# Swapping residues in an antibody against a cofactor biosynthesis protein

The target was the dinitrogenase iron-molybdenum cofactor biosynthesis protein from Methanomicrobiales.

Target sequence: MRICITSKGTDPQDPVEERFGRSPYFLIIDQKTGKWTAVTNPVAADVGGVGPRAAQLLVDNDVSVVITGNVGGNARTALESAGIDVFLVREAATAASAYELYQKGSLQPLF

Starting antibody Fv, with heavy (HC) and light (LC) chains each numbered sequentially: VH: QVQLQQSGAELVRPGTSVKISCKASGYNIKGLVIGWVKQRPGHGLEWIGDIFPLLGITNYNEKFKGKATLTADTSSSTAYMQLSSLTSEDSAVYFCATSIERGMYWGQGTTLTVSS VL: DIQMTQSSSSFSVSLGDRTTITCKASEDIDGYLAWFQQKPGNAPRLLISGASDLQTGVPSRFSGSGSGKDYTLSITSLQTEDVATYYCQQYLDDIETFGGGTKLEIK

Predicted complex (target, then binder):
Amino acid sequence: MRICITSKGTDPQDPVEERFGRSPYFLIIDQKTGKWTAVTNPVAADVGGVGPRAAQLLVDNDVSVVITGNVGGNARTALESAGIDVFLVREAATAASAYELYQKGSLQPLF
Amino acid sequence: QVQLQQSGAELVRPGTSVKISCKASGYNIKGLVIGWVKQRPGHGLEWIGDIFPLLGITNYNEKFKGKATLTADTSSSTAYMQLSSLTSEDSAVYFCATSIERGMYWGQGTTLTVSS
Amino acid sequence: DIQMTQSSSSFSVSLGDRTTITCKASEDIDGYLAWFQQKPGNAPRLLISGASDLQTGVPSRFSGSGSGKDYTLSITSLQTEDVATYYCQQYLDDIETFGGGTKLEIK
């Protein structure tokens, strides 16, 4: 299963980015291999239309779960229709710590 | 790189409907978010809504719900906006636009005139 | 919805002058603000995104600044081709809104 955390940087020790569609990077961990991959979000700086396009980028990367701080209405609709589960994180400082909270079952699902 | 070509000017009667087209080239429209903007003389720019055809997602300004209907045909790479129950207040120039690769690309505009 | 206010609808400026156009949001938009230039008969042209990020091909005499609710477009050394209407737009969330526009005229 491939799990995405929204991040301000390319390293799992970089801060979580709270806004899903505006996240400069998506850090993806493959649970089978334990490998982290950084994907740049090319739409993050675009004027409008970023939530649905960011969700499509996660579909293209075979992501099943996203961990983020908040999700706008259009992005939520896109993630739901794509079958991507969303978990909200409030107190994790890094992508790695957000993933640890997810593994422990300490995060609340958005839907 | 993306070019947006809109359908031509329309002169229509009150109470009818009109469908304005926006054809994308350089990219297929299914991967674009196509926004629509109204401009009346002296009233500036108003965002109407947008469509992301790949996931079938539409988003509307509340002021235009029931007035505008956004659709797309990915096989022809064309987005459409239908305006219904036309009044003189719908007389305007309508633009389609998309933002991609840090750029923004606009159609040339479609002038709609609603007159009795 | 987030309302965008441009308090001046128009003003006259002299060639070579510095001018500023202001835009105020009803809520904090965290720098998700664009500036557009529009000349009669044309589509709007994106000048600045992210409050201060100049688009490719836009002259360096244009600059943007601001944060929170208050944003400014500056034009130094005004040229004849800068006579246009200028709009701000917020794009923080899924609902986009434009300011009312500010028309620059040559005196």
């Amino acid at each position: 299963m491939r799990i995405c955390i929204t991040s301000k940087g390319t390293d799992p020790q970089d801060p979580v980015e709270e806004r899903f569609g505006r996240s400069p990077y998506f850090l993806i961990i493959d649970q089978k291999t334990g490998k982290w991959t950084a994907v740049t979000n090319p739409v993050a700086a675009d004027v409008g239309g970023v939530g649905p396009r960011a969700a499509q980028l996660l579909v293209d990367n075979d992501v099943s779960v996203v961990i983020t701080g908040n999700v706008g209405g259009n992005a939520r609709t896109a993630l739901e229709s794509a079958g991507i589960d969303v978990f909200l994180v409030r107190e994790a400082a890094t992508a790695a710590s957000a993933y640890e909270l997810y593994q422990k079952g300490s995060l609340q699902p958005l839907f | 790189q993306v070019q947006l070509q809109q359908s031509g000017a329309e002169l229509v009667r009150p109470g009818t409907s009109v469908k304005i087209s926006c054809k994308a080239s350089g990219y297929n429209i299914k991967g674009l978010v196509i926004g629509w903007v109204k401009q009346r003389p002296g009233h500036g720019l108003e965002w109407i809504g947008d469509i992301f055809p790949l996931l079938g997602i539409t988003n509307y300004n509340e002021k235009f719900k029931g007035k505008a209907t956004l659709t797309a045909d990915t096989s022809s790479s064309t987005a459409y906006m239908q305006l219904s129950s036309l009044t003189s207040e719908d007389s305007a120039v309508y633009f389609c636009a998309t933002s991609i690769e840090r750029g923004m690309y606009w159609g040339q505009g479609t002038t709609l005139t609603v007159s009795s | 919805d987030i309302q965008m206010t441009q308090s001046s609808s128009s003003f006259s400026v002299s060639l070579g002058d510095r001018t500023t156009i202001t835009c105020k949001a009803s809520e904090d938009i965290d720098g998700y603000l664009a500036w557009f230039q529009q000349k009669p008969g044309n589509a709007p042209r994106l000048l600045i995104s992210g409050a201060s990020d100049l688009q490719t091909g836009v002259p360096s005499r244009f600059s943007g600044s601001g944060s929170g609710k208050d944003y400014t477009l500056s034009i130094t050394s005004l040229q004849t081709e800068d006579v246009a209407t200028y709009y701000c737009q917020q794009y923080l969330d899924d609902i986009e809104t434009f300011g009312g526009g500010t028309k620059l005229e040559i005196k």

All structures and binding effects described here were predicted by computer, not measured in a lab.

## HC Ser99 to Asp

In CDR-H3, HC Ser99 hydrogen-bonded to the backbone of target Val47 and, through its own backbone, to target Arg53. With Asp swapped in, predicted binding fell sharply. No reliable bound structure emerged, but the new negative charge may have been repelled by target Asp46.

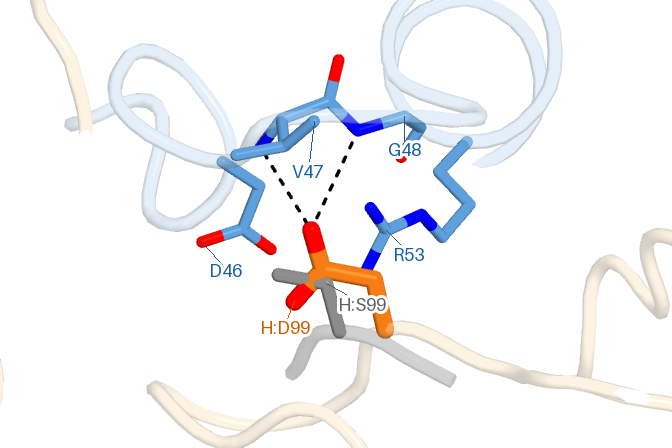
HC Ser99 (gray) to Asp (orange), with target Asp46, Val47, Gly48 and Arg53 in blue. These views use one predicted model apiece and draw its polar contacts as dashes; a bond that most other predictions lack is treated as absent in the text.

## LC Tyr91 to Thr

LC Tyr91, in CDR-L3, rested against target Arg22 and Val47, its backbone hydrogen-bonded to the arginine. The consequence of swapping it for Thr was much weaker predicted binding. The antibody's placement became uncertain, perhaps because Thr was too short to fill the ring's space.

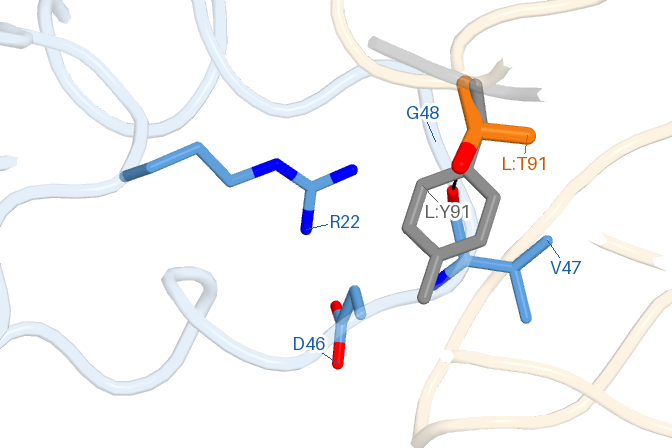
LC Tyr91 to Thr, with target Arg22, Asp46, Val47 and Gly48.

## HC Val33 to Tyr

HC Val33, in CDR-H1, touched target Gly49 and Arg53. Grafting Tyr here left the modelled grip about the same. The ring met target Gly48 and Gly49 while nearby contacts shifted, so gains and losses probably cancelled. The starting design stayed in place.

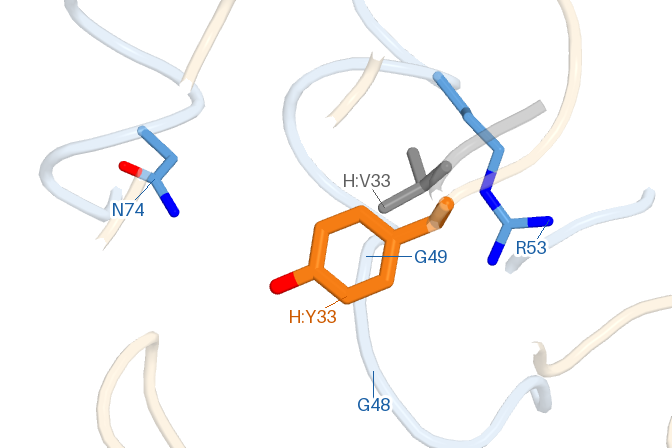
HC Val33 to Tyr, with target Gly48, Gly49, Arg53 and Asn74.

## HC Val33 to Thr

The same valine, beside target Gly49 and Arg53, next became Thr. This variant was predicted to bind better and became the best design so far. Thr hydrogen-bonded to Arg53 and the Gly49 backbone, suggesting that a hydroxyl on a valine-sized side chain suited this polar spot.

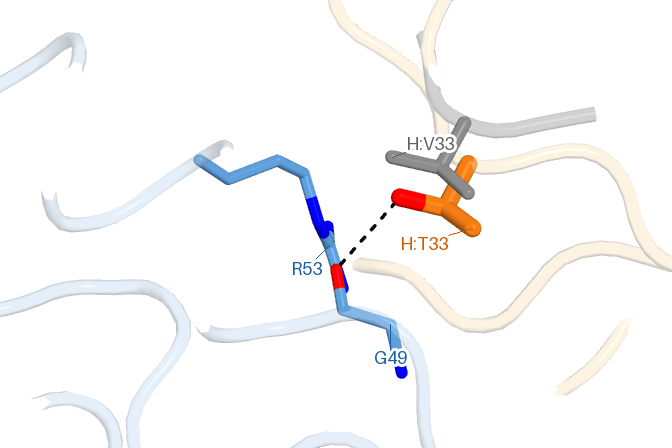
HC Val33 to Thr, with target Gly49 and Arg53.

## LC Asp30 to Thr

In CDR-L1, LC Asp30 formed a salt bridge with target Arg19. When Thr replaced it, computed binding went down. Thr made no lasting contact. LC Leu92 and Asp93 engaged the arginine instead, but apparently could not make up for the original charge pair.

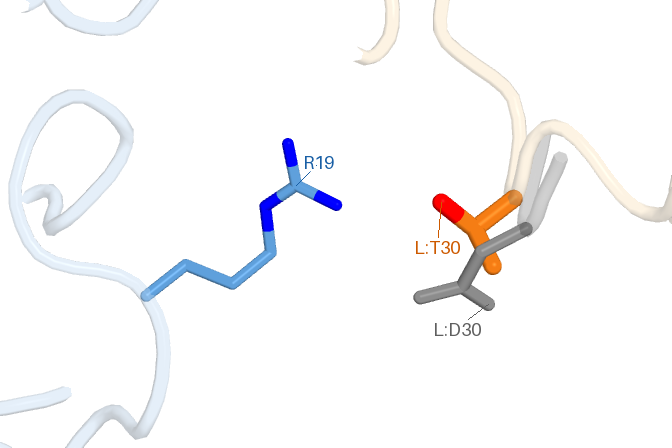
LC Asp30 to Thr, with target Arg19.

## HC Phe52 to Ile

HC Phe52, in CDR-H2, lay against target Pro52, Arg53 and Gln56. The result of swapping in Ile was a large loss of predicted binding, with no dependable model of the complex. A branched side chain probably could not replace the ring's broad, flat surface.

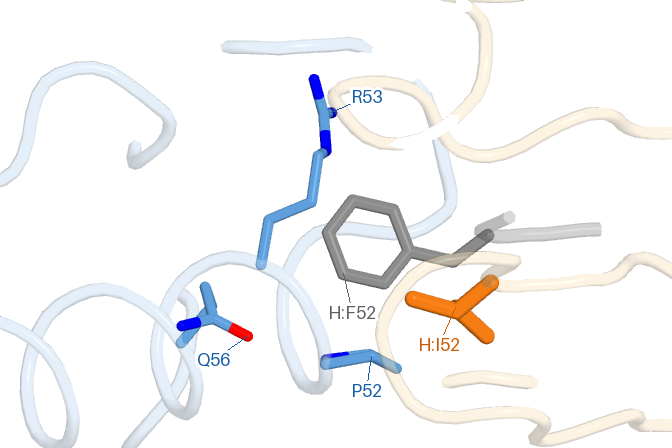
HC Phe52 to Ile, with target Pro52, Arg53 and Gln56.

## HC Leu55 to Gly

Further along CDR-H2, HC Leu55 only grazed target Pro52, Gln56 and Ala78. Putting Gly there left the predicted grip essentially unchanged. Gly had no persistent contact, so the leucine had probably contributed little. The swap was not kept.

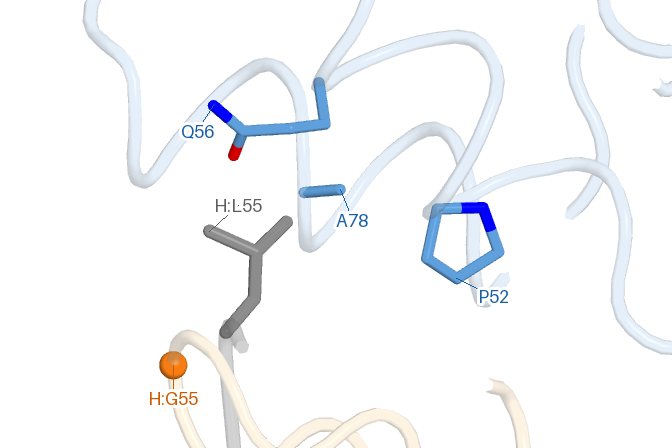
HC Leu55 to Gly, with target Pro52, Gln56 and Ala78.

## LC Tyr91 to Phe

This swap removed just the hydroxyl from LC Tyr91, which leaned on target Arg22 and Val47. The variant was predicted to bind worse. Phe kept those neighbors and added target Asp46, while LC Tyr32 lost touch with target Arg19. The hydroxyl seemed to matter, though the contacts did not show why.

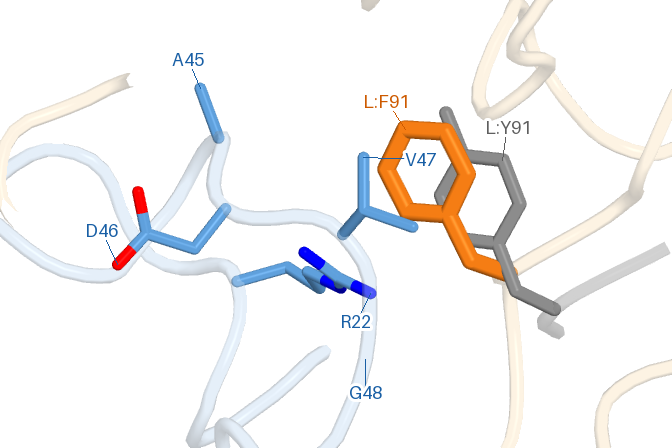
LC Tyr91 to Phe, with target Arg22, Asp46 and Val47.

## HC Gly31 to Tyr

HC Gly31, in CDR-H1, only brushed target Arg53. With Tyr in its place, predicted binding went up, and the swap was carried forward. Tyr itself just skimmed target Arg53 and Gln56, so the benefit may have been indirect: HC Glu101 gained a backbone hydrogen bond to target Asp46, and HC Arg102 reached target Ala45.

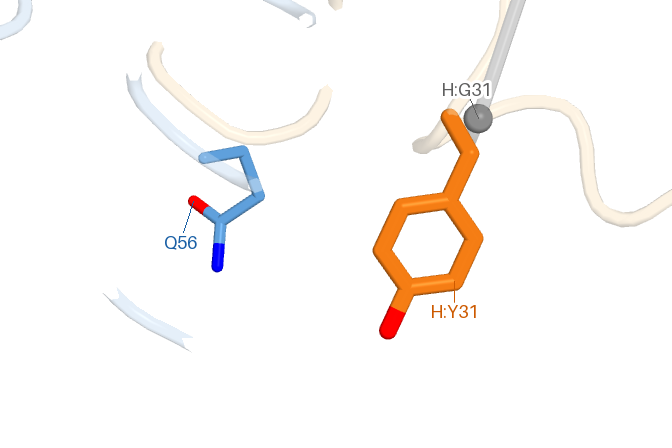
HC Gly31 to Tyr, with target Gln56.

## HC Pro53 to Met

HC Pro53, in CDR-H2, had no regular partner on the target. The consequence of changing it to Met was stronger predicted binding, and the swap was kept.

Met also stayed off the target, but HC Lys30 now touched target Gln56 and formed a salt bridge with target Asp60, while the HC Tyr31 backbone hydrogen-bonded to target Arg53. Replacing the rigid proline may have let neighboring CDR-H1 settle closer.

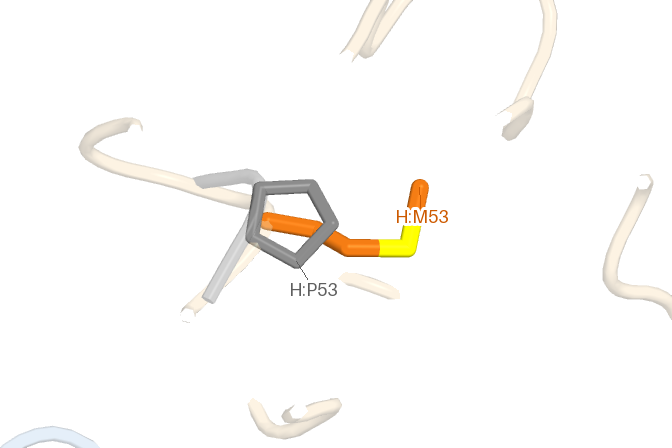
HC Pro53 to Met, with no target residue near enough to draw.

## HC Arg102 to Gly

In CDR-H3, HC Arg102 touched target Ala45 and hydrogen-bonded through its backbone to target Asp46. Grafting Gly onto the best design so far made little difference to its modelled grip. The backbone bond survived, suggesting the side chain was dispensable, but Arg was retained.

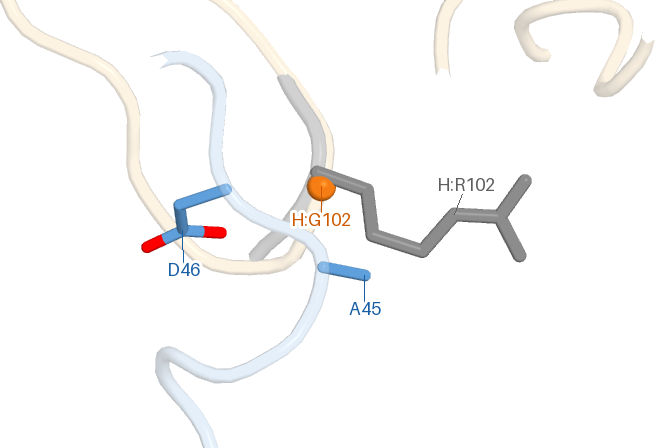
HC Arg102 to Gly, with target Ala45 and Asp46.

## HC Asn59 to Ser

HC Asn59, in CDR-H2, made only glancing contact with target Asn74. With Ser there, the antibody was predicted to bind better, giving a new best design so far. Ser hydrogen-bonded to Asn74, probably because the shorter side chain placed its polar group more favorably.

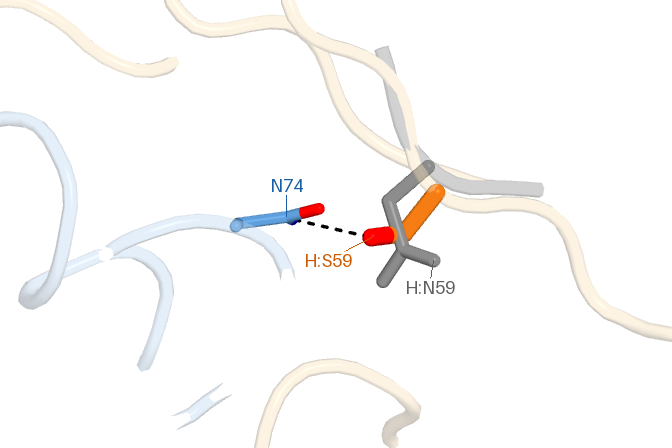
HC Asn59 to Ser, with target Asn74.

## HC Tyr31 to Phe

By now HC Tyr31 lay against target Gln56 and hydrogen-bonded to target Asp60 and, through its backbone, target Arg53. On swapping to Phe, computed binding stayed about level, and Tyr was kept. Only the Asp60 bond disappeared, implying that the hydroxyl added little here.

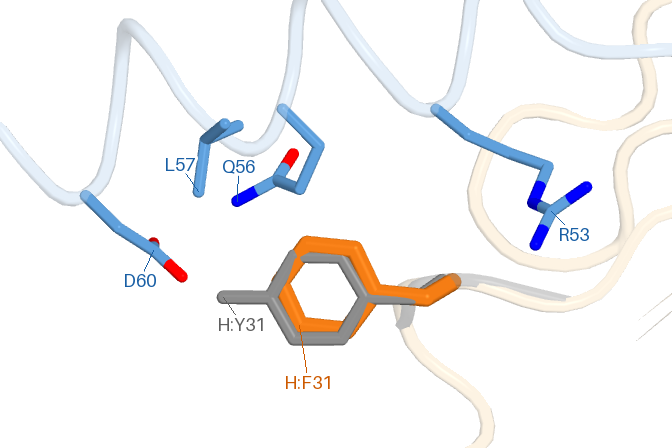
HC Tyr31 to Phe, with target Arg53, Gln56, Leu57 and Asp60.

## LC Asp94 to Leu

LC Asp94, in CDR-L3, hydrogen-bonded to the backbone of target Gly73 and Asn74, at the start of a helix. The effect of Leu was weaker predicted binding. It still touched Asn74 but lost the bonds. Helix starts expose backbone NH groups, which likely favored a carboxylate over a greasy side chain.

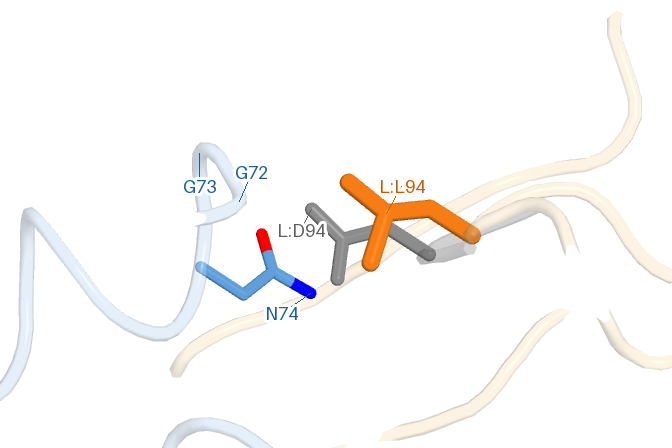
LC Asp94 to Leu, with target Gly72, Gly73 and Asn74.

## HC Ser99 to His

HC Ser99 now touched target Asp46 as well as bonding to target Val47 and Arg53. Introducing His loosened the predicted grip. His preserved those interactions, but HC Glu101, HC Arg102 and LC Tyr91 lost contacts with the same target loop. Its bulk may have nudged them away.

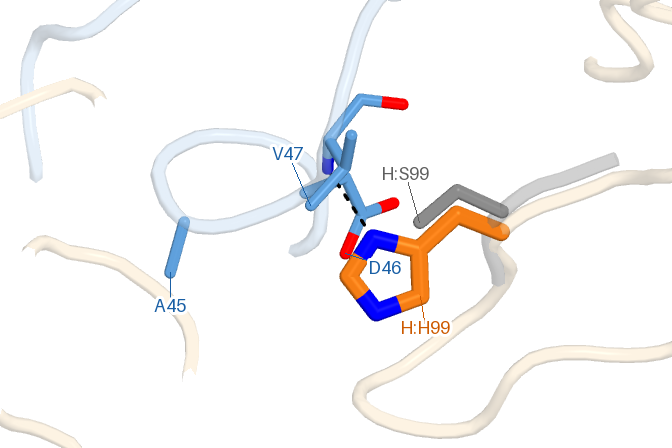
HC Ser99 to His, with target Ala45, Asp46 and Val47.

## The final design

The best design overall combined HC Val33 to Thr, Gly31 to Tyr, Pro53 to Met and Asn59 to Ser, with the LC unchanged. It was predicted to bind far better than the start, and its interface was modelled with confidence.

Final sequence: VH: QVQLQQSGAELVRPGTSVKISCKASGYNIKYLTIGWVKQRPGHGLEWIGDIFMLLGITSYNEKFKGKATLTADTSSSTAYMQLSSLTSEDSAVYFCATSIERGMYWGQGTTLTVSS VL: DIQMTQSSSSFSVSLGDRTTITCKASEDIDGYLAWFQQKPGNAPRLLISGASDLQTGVPSRFSGSGSGKDYTLSITSLQTEDVATYYCQQYLDDIETFGGGTKLEIK

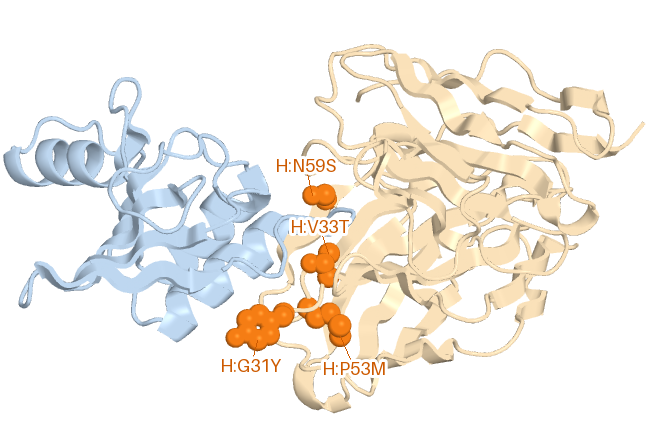
The final complex, with the target pale blue, the binder pale orange and the changed side chains as orange spheres.

## What this target wants from a binder

The predictions favored aromatic rings at HC 52, against target Pro52 and Arg53, and at LC 91, against target Arg22 and Val47, where Tyr beat Phe. They also favored small hydroxyl side chains: HC Thr33 for the target's Gly49 backbone, HC Ser99 for its Val47 backbone and HC Ser59 for its Asn74. Asp was preferred at LC 30, facing target Arg19, and at LC 94, facing the target's Gly73 and Asn74 backbone.

At HC 31, Tyr beat Gly and Phe served about as well, while Met at HC 53 seemed to help indirectly. The side chains of HC Leu55 and Arg102 looked optional.

The swaps to avoid most, by these predictions, were an acid at HC 99 and smaller branched residues in place of the rings at HC 52 and LC 91. Adding bulk at HC 99 or removing the acid at LC 30 or LC 94 carried a smaller but clear predicted cost.